# Editing a minibinder against a tail fiber assembly protein

The target is a tail fiber assembly protein.

Target sequence: MARYAYFDKQVKAVLGWIDTVAYGYTEDPTKAFPADQMLPITDDADWHANDGQQWYVVDGALTKTEPTQETPSSTT

Starting binder sequence: GRKRLRAIIRNKDKTKRETFKATFIYVVEKYGEPVRKIRTVTINPLKTETVYVIIDGVKPGDVVLPLGNIVAKSGSAPVEHTMAVENDNN

Backbone model:
């Protein structure tokens, strides 16, 4: 049993919610998805898979606020 | 054989029809790169829609690990979804 939010490394947008029980996983999803893009969800209050909103992970925490762009400005 | 992702999406709003952007991600083969597929579906209040995504390149013994995210075009909407990987019977 484990829940995770899989999020984009650059823009921090949650790309998918993982519930190993609901999806019938037989293996640890952190072996298939990069661990630094997987936020463990241990509190039911943080499980936002069903509100139809775009969530972001910033500093290890979920937020509805789109973060400021984290790539170097204008030089690339 | 092929496998497919079967997703069932329910609009839980009692009155409002909503358009959802469903992002599906899966990994085929041990430690392969994630594949992203996007589907847009419009669902009437309290109704469900089934969405299929074909998964190519699956060999016997391969593991397919799915995940998904459902976002309402209007910004938020109560939604429920399930998904399963099943054999495409071909």
């Amino acid at each position: 049993m484990a829940r995770y939010a899989y999020f984009d490394k650059q823009v921090k947008a949650v790309l998918g919610w993982i519930d190993t029980v609901a999806y019938g996983y037989t293996e640890d999803p952190t072996k298939a998805f990069p661990a630094d893009q997987m936020l463990p969800i241990t509190d039911d209050a943080d499980w936002h898979a069903n509100d139809g909103q775009q969530w972001y992970v910033v500093d290890g925490a979920l937020t509805k606020t789109e973060p400021t762009q984290e790539t170097p400005s204008s030089t690339t | 054989g092929r496998k497919r992702l079967r997703a069932i999406i329910r609009n839980k709003d009692k009155t409002k029809r909503e358009t959802f952007k469903a992002t599906f991600i899966y990994v085929v083969e041990k430690y392969g790169e994630p594949v992203r597929k996007i589907r847009t579906v419009t669902i009437n209040p309290l109704k469900t829609e089934t969405v299929y995504v074909i998964i190519d390149g699956v060999k016997p013994g391969d593991v397919v690990l799915p995940l998904g995210n459902i976002v309402a075009k209007s910004g938020s909407a109560p939604v429920e979804h399930t998904m399963a990987v099943e054999n495409d019977n071909n």

All structures and outcomes here are computed from predictions of the binding interface, not measured.

## 1. Thr23Ser

What happens when Thr23, in the binder's second strand, loses a methyl group?

Result: The predicted effect is neutral, and the starting design remains the incumbent, the best so far. Either side chain only grazes target Leu15, which may explain the tolerance.

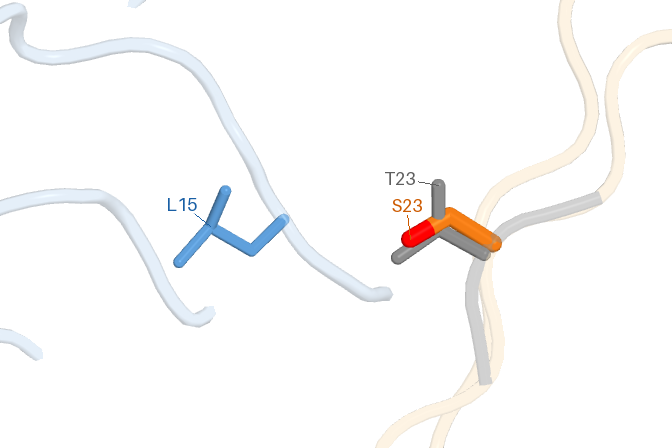
Thr23Ser near target Leu15, with the old side chain gray, the new one orange and target residues blue. Only one of the repeated predictions is pictured each time, with dashes for its possible hydrogen bonds; the text counts only contacts that most of the models share.

## 2. Val79Leu

Does a longer hydrophobic side chain suit the binder's sixth strand?

Result: The calculation favors this mutant, which becomes the incumbent. Like valine, leucine rests against target Asn50 and shares a backbone hydrogen bond with it. Elsewhere, contacts form with target Ala49, Gly52 and Gln54 while others lapse, so the benefit may come from a resettling of the interface.

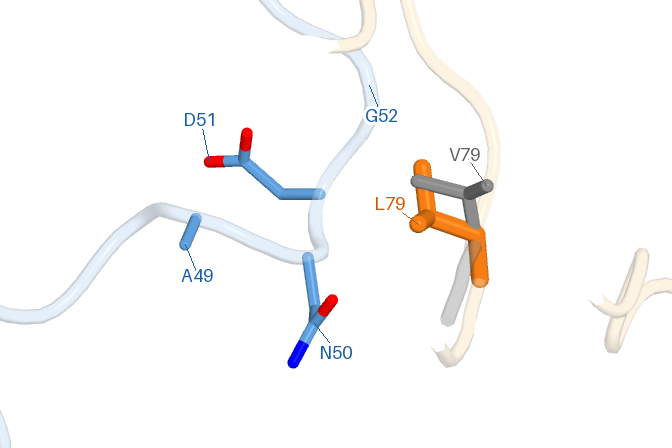
Val79Leu with target Ala49, Asn50, Asp51 and Gly52.

## 3. Glu80Ile

What if the acidic residue next door becomes hydrophobic?

Result: The mutant is about as likely to bind, by the model, and is not kept. Both residues merely brush target Asn50, suggesting that this side chain contributes little.

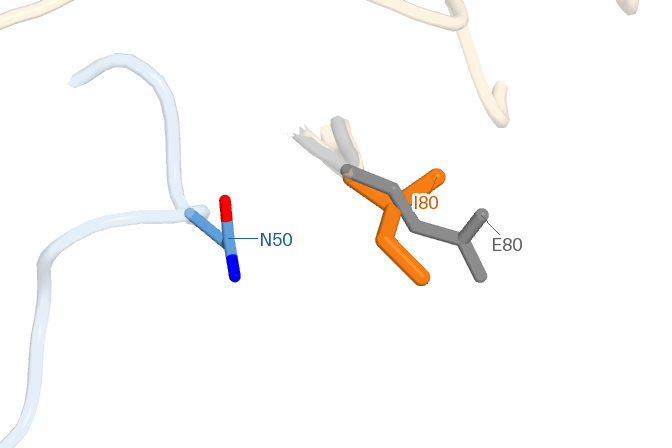
Glu80Ile beside target Asn50.

## 4. Ile25Leu + Leu65Tyr

How does the binder fare with leucine in its second strand and an aromatic ring in its fifth?

Result: The predicted effect is positive, and both edits are carried forward. Binder Leu25 touches target Tyr6 and Leu15, as isoleucine does. Where binder Leu65 meets only target Tyr25, tyrosine also reaches target Glu27, Pro29, Ala32 and Phe33. The ring's broader coverage is a plausible explanation, though neither edit is tested alone.

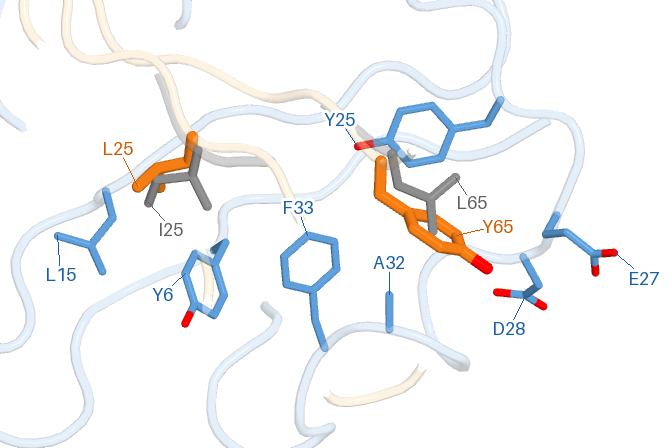
Ile25Leu + Leu65Tyr among target Tyr6, Leu15, Tyr25, Glu27, Ala32 and Phe33.

## 5. Pro66Val + Glu80His

What follows from replacing the fifth strand's proline with valine while putting histidine at position 80?

Result: The calculation strongly disfavors the pair, so the incumbent stays. Binder Val66 keeps the backbone hydrogen bond to target Tyr25 but loses proline's snug contact with that residue. Binder His80 hardly reaches target Asn50, and binder His81 stops resting on target Tyr23. Proline often sits well against aromatic rings, so its loss may matter.

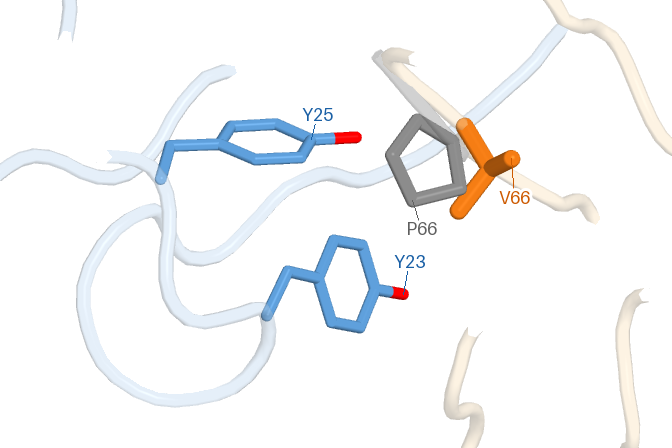
Pro66Val beside target Tyr23 and Tyr25.

## 6. Pro34Ile + Ser76Glu

How do the binder's loops respond to an isoleucine and a glutamate?

Result: By the model, this mutant is less likely to bind, and it is dropped. Binder Glu76 adds a hydrogen bond to target Gln53, and position 34 trades target Tyr6 for Phe33. However, binder Tyr65 loses target Pro29 and Phe33, while binder Glu29 approaches target Glu27. Lost packing and like-charge repulsion may outweigh the new bond.

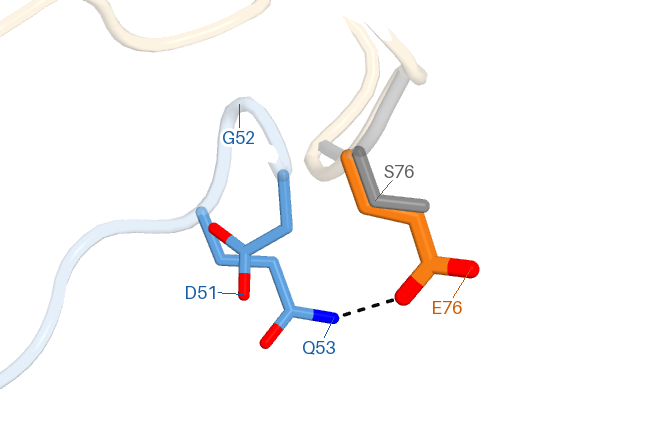
Ser76Glu with target Asp51, Gly52 and Gln53.

## 7. His81Ser

What does a small polar side chain do in place of the sixth strand's histidine?

Result: The predicted effect is strongly negative, and histidine stays. Binder His81 hydrogen-bonds to target Tyr23 and Asn50 and lies against the tyrosine. Serine retains only the bond to Asn50, apparently being too short to bridge the two.

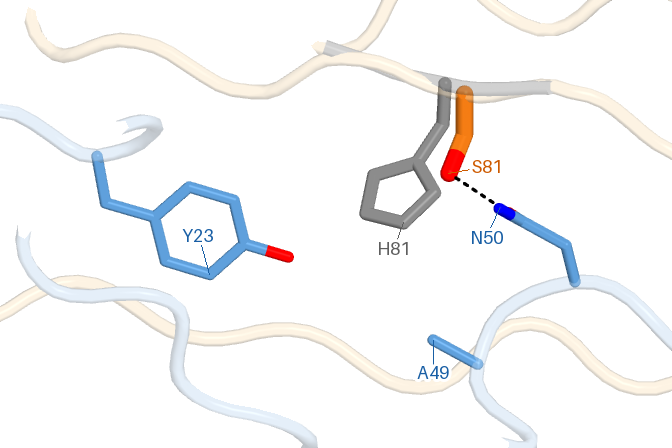
His81Ser with target Tyr23, Ala49 and Asn50.

## 8. Leu67Ser + Val71Asn

What if two hydrophobic residues in the fifth strand turn polar?

Result: The calculation has no clear preference, and the incumbent stands. Binder Ser67 still touches target Gly16 and Ile18 but gives up Tyr6 and Phe33. Binder Asn71 exchanges valine's packing against target Gln53 and Gln54 for a hydrogen bond to the Gln53 backbone. Either the lost contacts are dispensable or the edits offset each other.

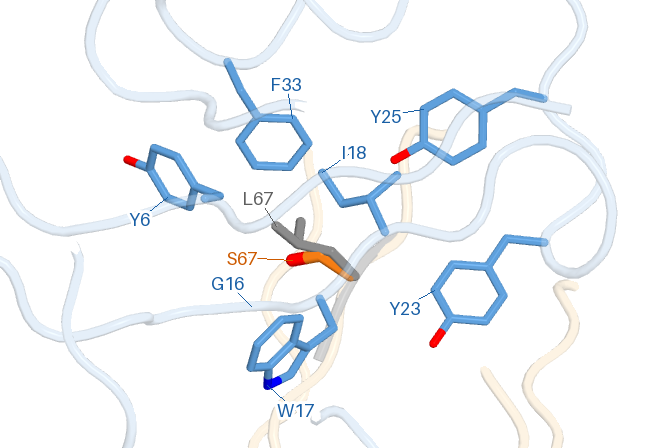
Leu67Ser among target Tyr6, Gly16, Ile18 and Phe33.

## 9. Tyr31Trp + Ala72Val

How does added bulk play out at loop position 31 and fifth-strand position 72?

Result: This mutant is far less likely to bind, by the model, and is set aside. Unlike tyrosine, binder Trp31 engages the target steadily, bonding to the backbone of its Ala32 and touching its Phe33 and Pro34. But binder Val72 loses alanine's backbone hydrogen bond and close fit with target Gly52, and binder Tyr65 loses target Glu27 and Pro29. Branched valine may hold the backbones apart, although tryptophan could share the blame.

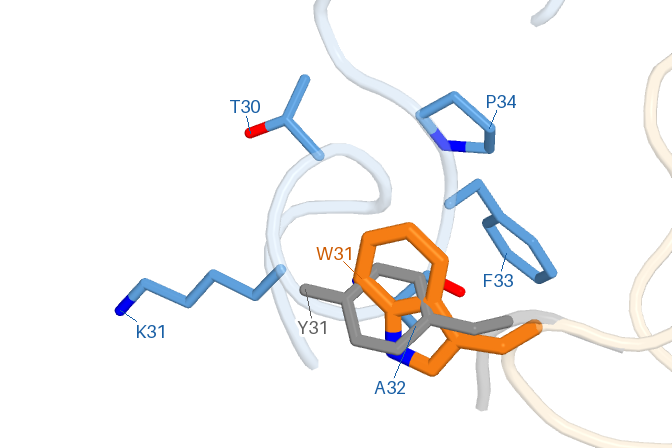
Tyr31Trp near target Lys31, Ala32, Phe33 and Pro34.

## 10. Ala77Ile

Does a larger side chain suit binder loop position 77?

Result: The edit is disfavored by the calculation and is not kept. The backbone hydrogen bonds to target Asp51 and Gly52 survive, so the local contacts offer no explanation. Elsewhere, binder Val71 parts from target Gln53, and binder Val63 from target Glu27.

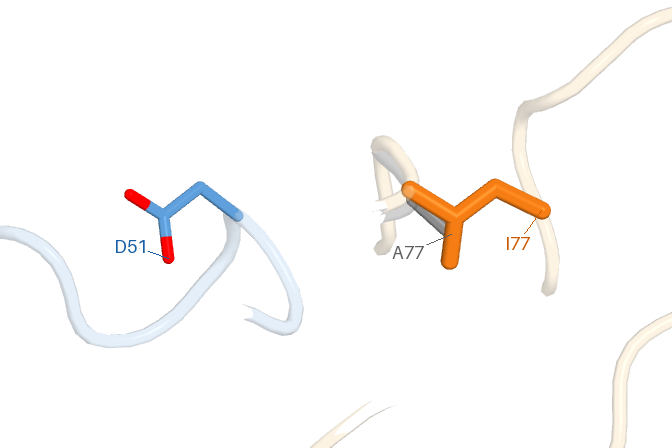
Ala77Ile beside target Asp51.

## 11. Leu67Ile

What happens when binder Leu67 is exchanged for its isomer?

Result: The predicted effect is large and negative, leaving the incumbent in place. Both residues contact target Tyr6, Gly16, Ile18 and Phe33, so these partners do not explain the drop. Branching nearer the backbone may fit poorly here, and binder His81 also loses its packing against target Tyr23.

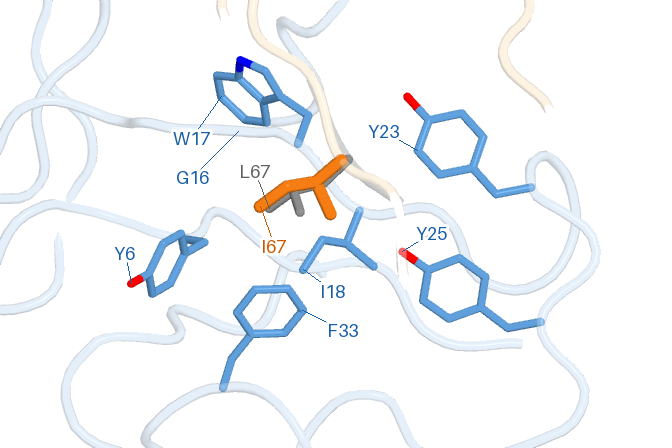
Leu67Ile among target Tyr6, Gly16, Ile18 and Phe33.

## 12. Tyr31Glu + Pro66Val

How does valine at position 66 fare when paired with an acidic loop residue?

Result: The model makes this mutant less likely to bind, and neither edit is kept. Binder position 31 has no lasting target contact before or after. Binder Val66 again keeps the hydrogen bond to target Tyr25 but loses the packing. Two setbacks sharing this edit point toward a role for proline, without isolating it.

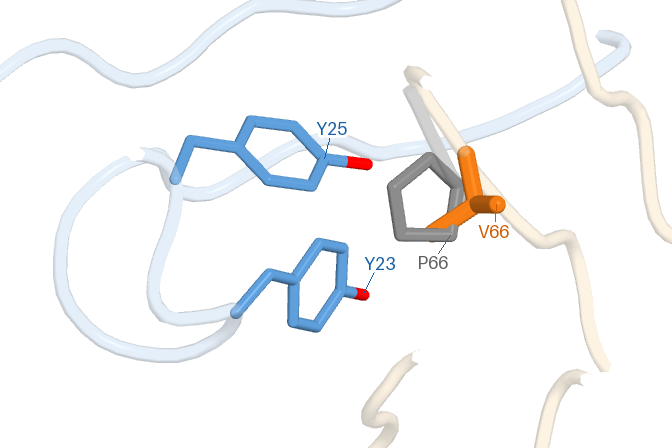
Pro66Val with target Tyr23 and Tyr25.

## 13. Gly68Ile

What if a glycine in the fifth strand acquires a bulky side chain?

Result: Favored by the calculation, this mutant becomes the incumbent. Binder Ile68 preserves the backbone hydrogen bond with target Trp17 and adds contact with target Tyr23. It probably helps by covering aromatic surface that glycine cannot reach, while the strands stay paired.

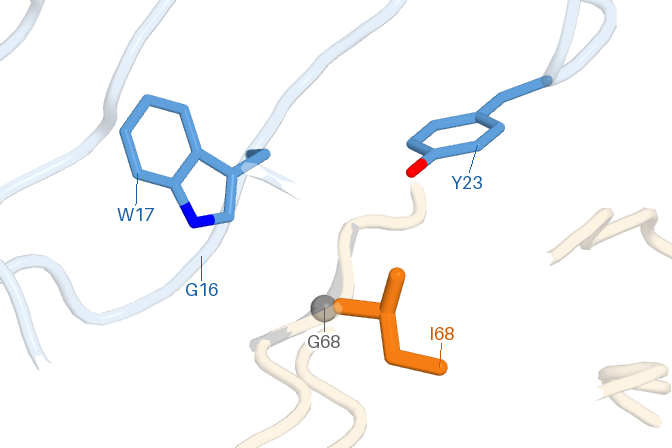
Gly68Ile with target Gly16, Trp17 and Tyr23.

## 14. Thr23Ile + Leu67Ala

What comes of making binder position 23 hydrophobic while shrinking position 67?

Result: The mutant is more likely to bind, by the model, and both edits join the incumbent. Neither residue at position 23 touches the target consistently. Binder Ala67 keeps target Gly16 and Ile18 and releases Tyr6 and Phe33. No new contact explains the gain. A small residue may ease the fit beside binder Ile68, but the credit cannot be assigned to either edit.

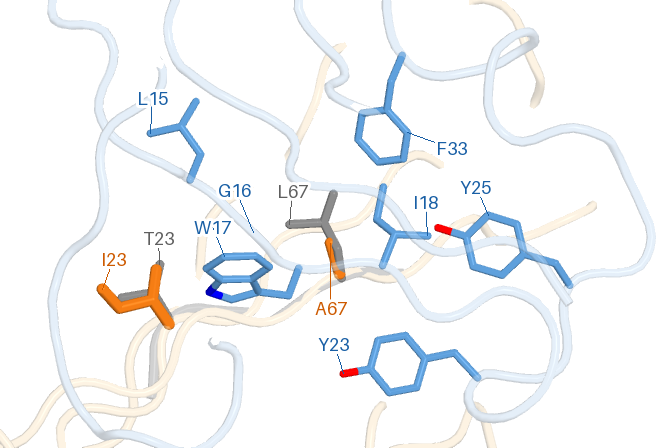
Thr23Ile + Leu67Ala with target Leu15, Gly16, Ile18 and Phe33.

## 15. Met83Tyr

How does an aromatic ring compare with methionine in the sixth strand?

Result: The predicted effect is neutral, so methionine stays. Both side chains lean on target Tyr23, and an added contact between binder His81 and target Ala49 brings no evident advantage.

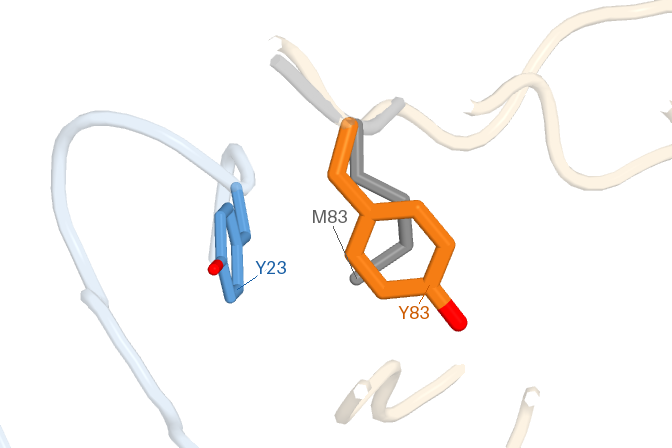
Met83Tyr beside target Tyr23.

## 16. Leu25Phe + His81Gln

What if the binder gains a ring at position 25 and gives one up at 81?

Result: The calculation disfavors the combination, which is dropped. Binder Phe25 meets target Tyr6, Leu15 and Phe33, just as leucine does. Binder Gln81 still hydrogen-bonds to target Tyr23 but no longer lies against it or bonds to target Asn50. That loss may be responsible, though binder Tyr65 also separates from target Lys31 and Phe33.

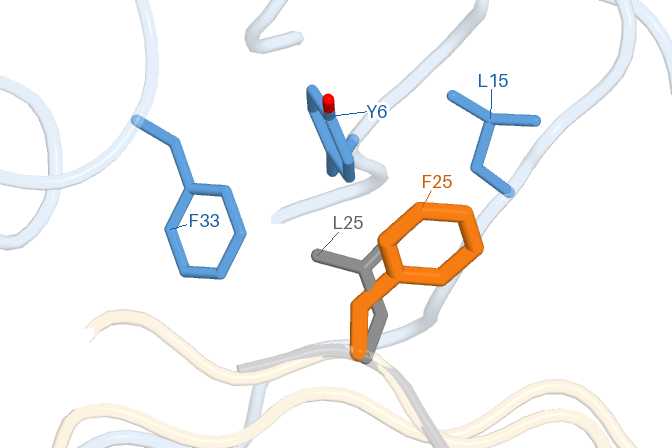
Leu25Phe among target Tyr6, Leu15 and Phe33.

## 17. Glu80Trp + Met83Val

How does the sixth strand take to one larger and one smaller side chain?

Result: Binding is about as likely as before, by the model, and the incumbent holds. Even tryptophan at position 80 only skims target Asn50, while binder Val83 maintains the contact with target Tyr23. Both positions appear permissive.

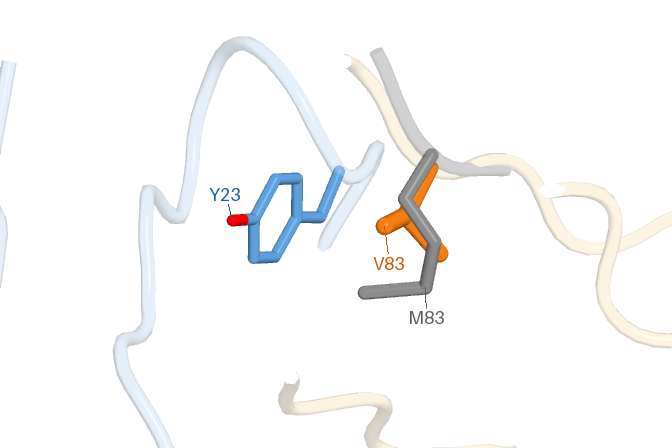
Met83Val beside target Tyr23.

## 18. His81Tyr

What does a different aromatic ring do at binder position 81?

Result: The calculation rates the two about equally, and histidine is retained. Tyrosine both hydrogen-bonds to target Tyr23 and rests against it. It loses the bond to target Asn50 but nestles against that residue and target Ala49. Taken with serine and glutamine, this suggests that a ring spanning the two target regions is what matters.

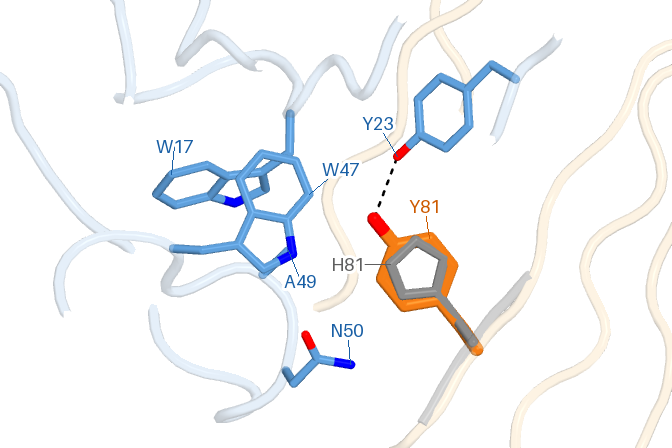
His81Tyr with target Tyr23, Ala49 and Asn50.

## 19. Leu79Asp

How does an acidic side chain compare with binder Leu79 beside a polar target loop?

Result: The predicted effect is negative, and leucine stays. Aspartate keeps the backbone bond and packing with target Asn50 and even adds a hydrogen bond to it. The cost may lie in stripping water from a charged group, or in placing it near target Asp51.

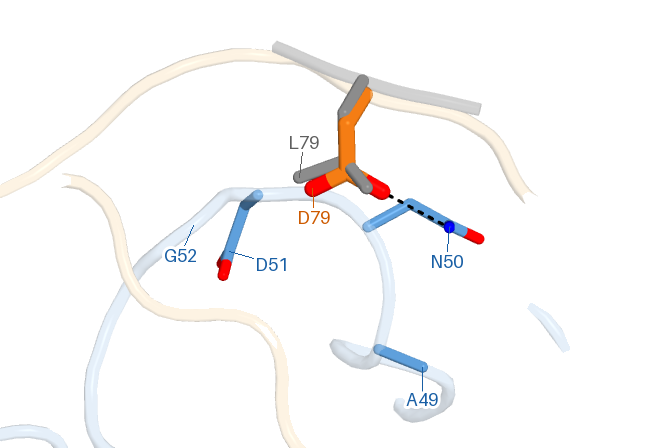
Leu79Asp with target Ala49, Asn50, Asp51 and Gly52.

## The final design and what the target wants

The best design is the mutant of step 14, carrying Thr23Ile + Ile25Leu + Leu65Tyr + Leu67Ala + Gly68Ile + Val79Leu. By the model, it is far more likely to bind than the start, and its interface is predicted with confidence.

Final binder sequence: GRKRLRAIIRNKDKTKRETFKAIFLYVVEKYGEPVRKIRTVTINPLKTETVYVIIDGVKPGDVVYPAINIVAKSGSAPLEHTMAVENDNN

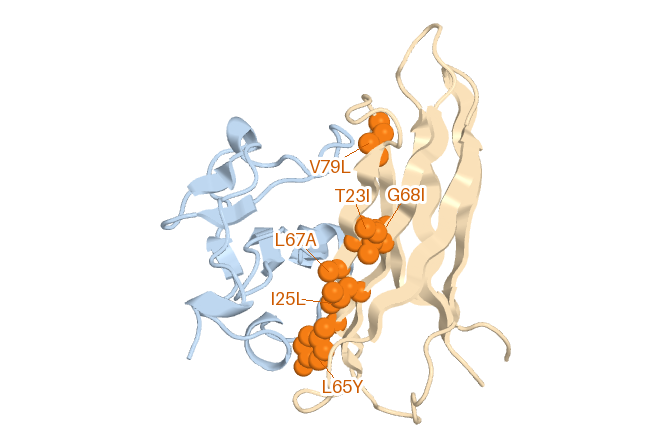
The final complex, with the target pale blue, the binder pale orange and side chains that differ from the start as orange spheres.

The predictions favor a binder held by backbone hydrogen bonds: position 68 to target Trp17, 66 to target Tyr25, and 72, 77 and 79 to the target loop from Asn50 to Gly52. Alanine is the preferred residue tried at 72 and 77, and leucine at 79.

Around that framework, they favor covering the target's aromatic residues. Binder Leu25 and Val27 meet target Phe33, binder Tyr65 and Pro66 meet target Tyr25, and binder Ile68 meets target Tyr23. Position 81 does best with a hydrogen-bonding ring, histidine or tyrosine, linking target Tyr23 and Asn50. Position 67 can be small, while 23, 80 and 83 appear tolerant.

The calculations argue against isoleucine at binder position 67 or 77, aspartate at 79 and serine at 81. Valine at 66 or 72 also looks best avoided, although that evidence comes only from paired edits.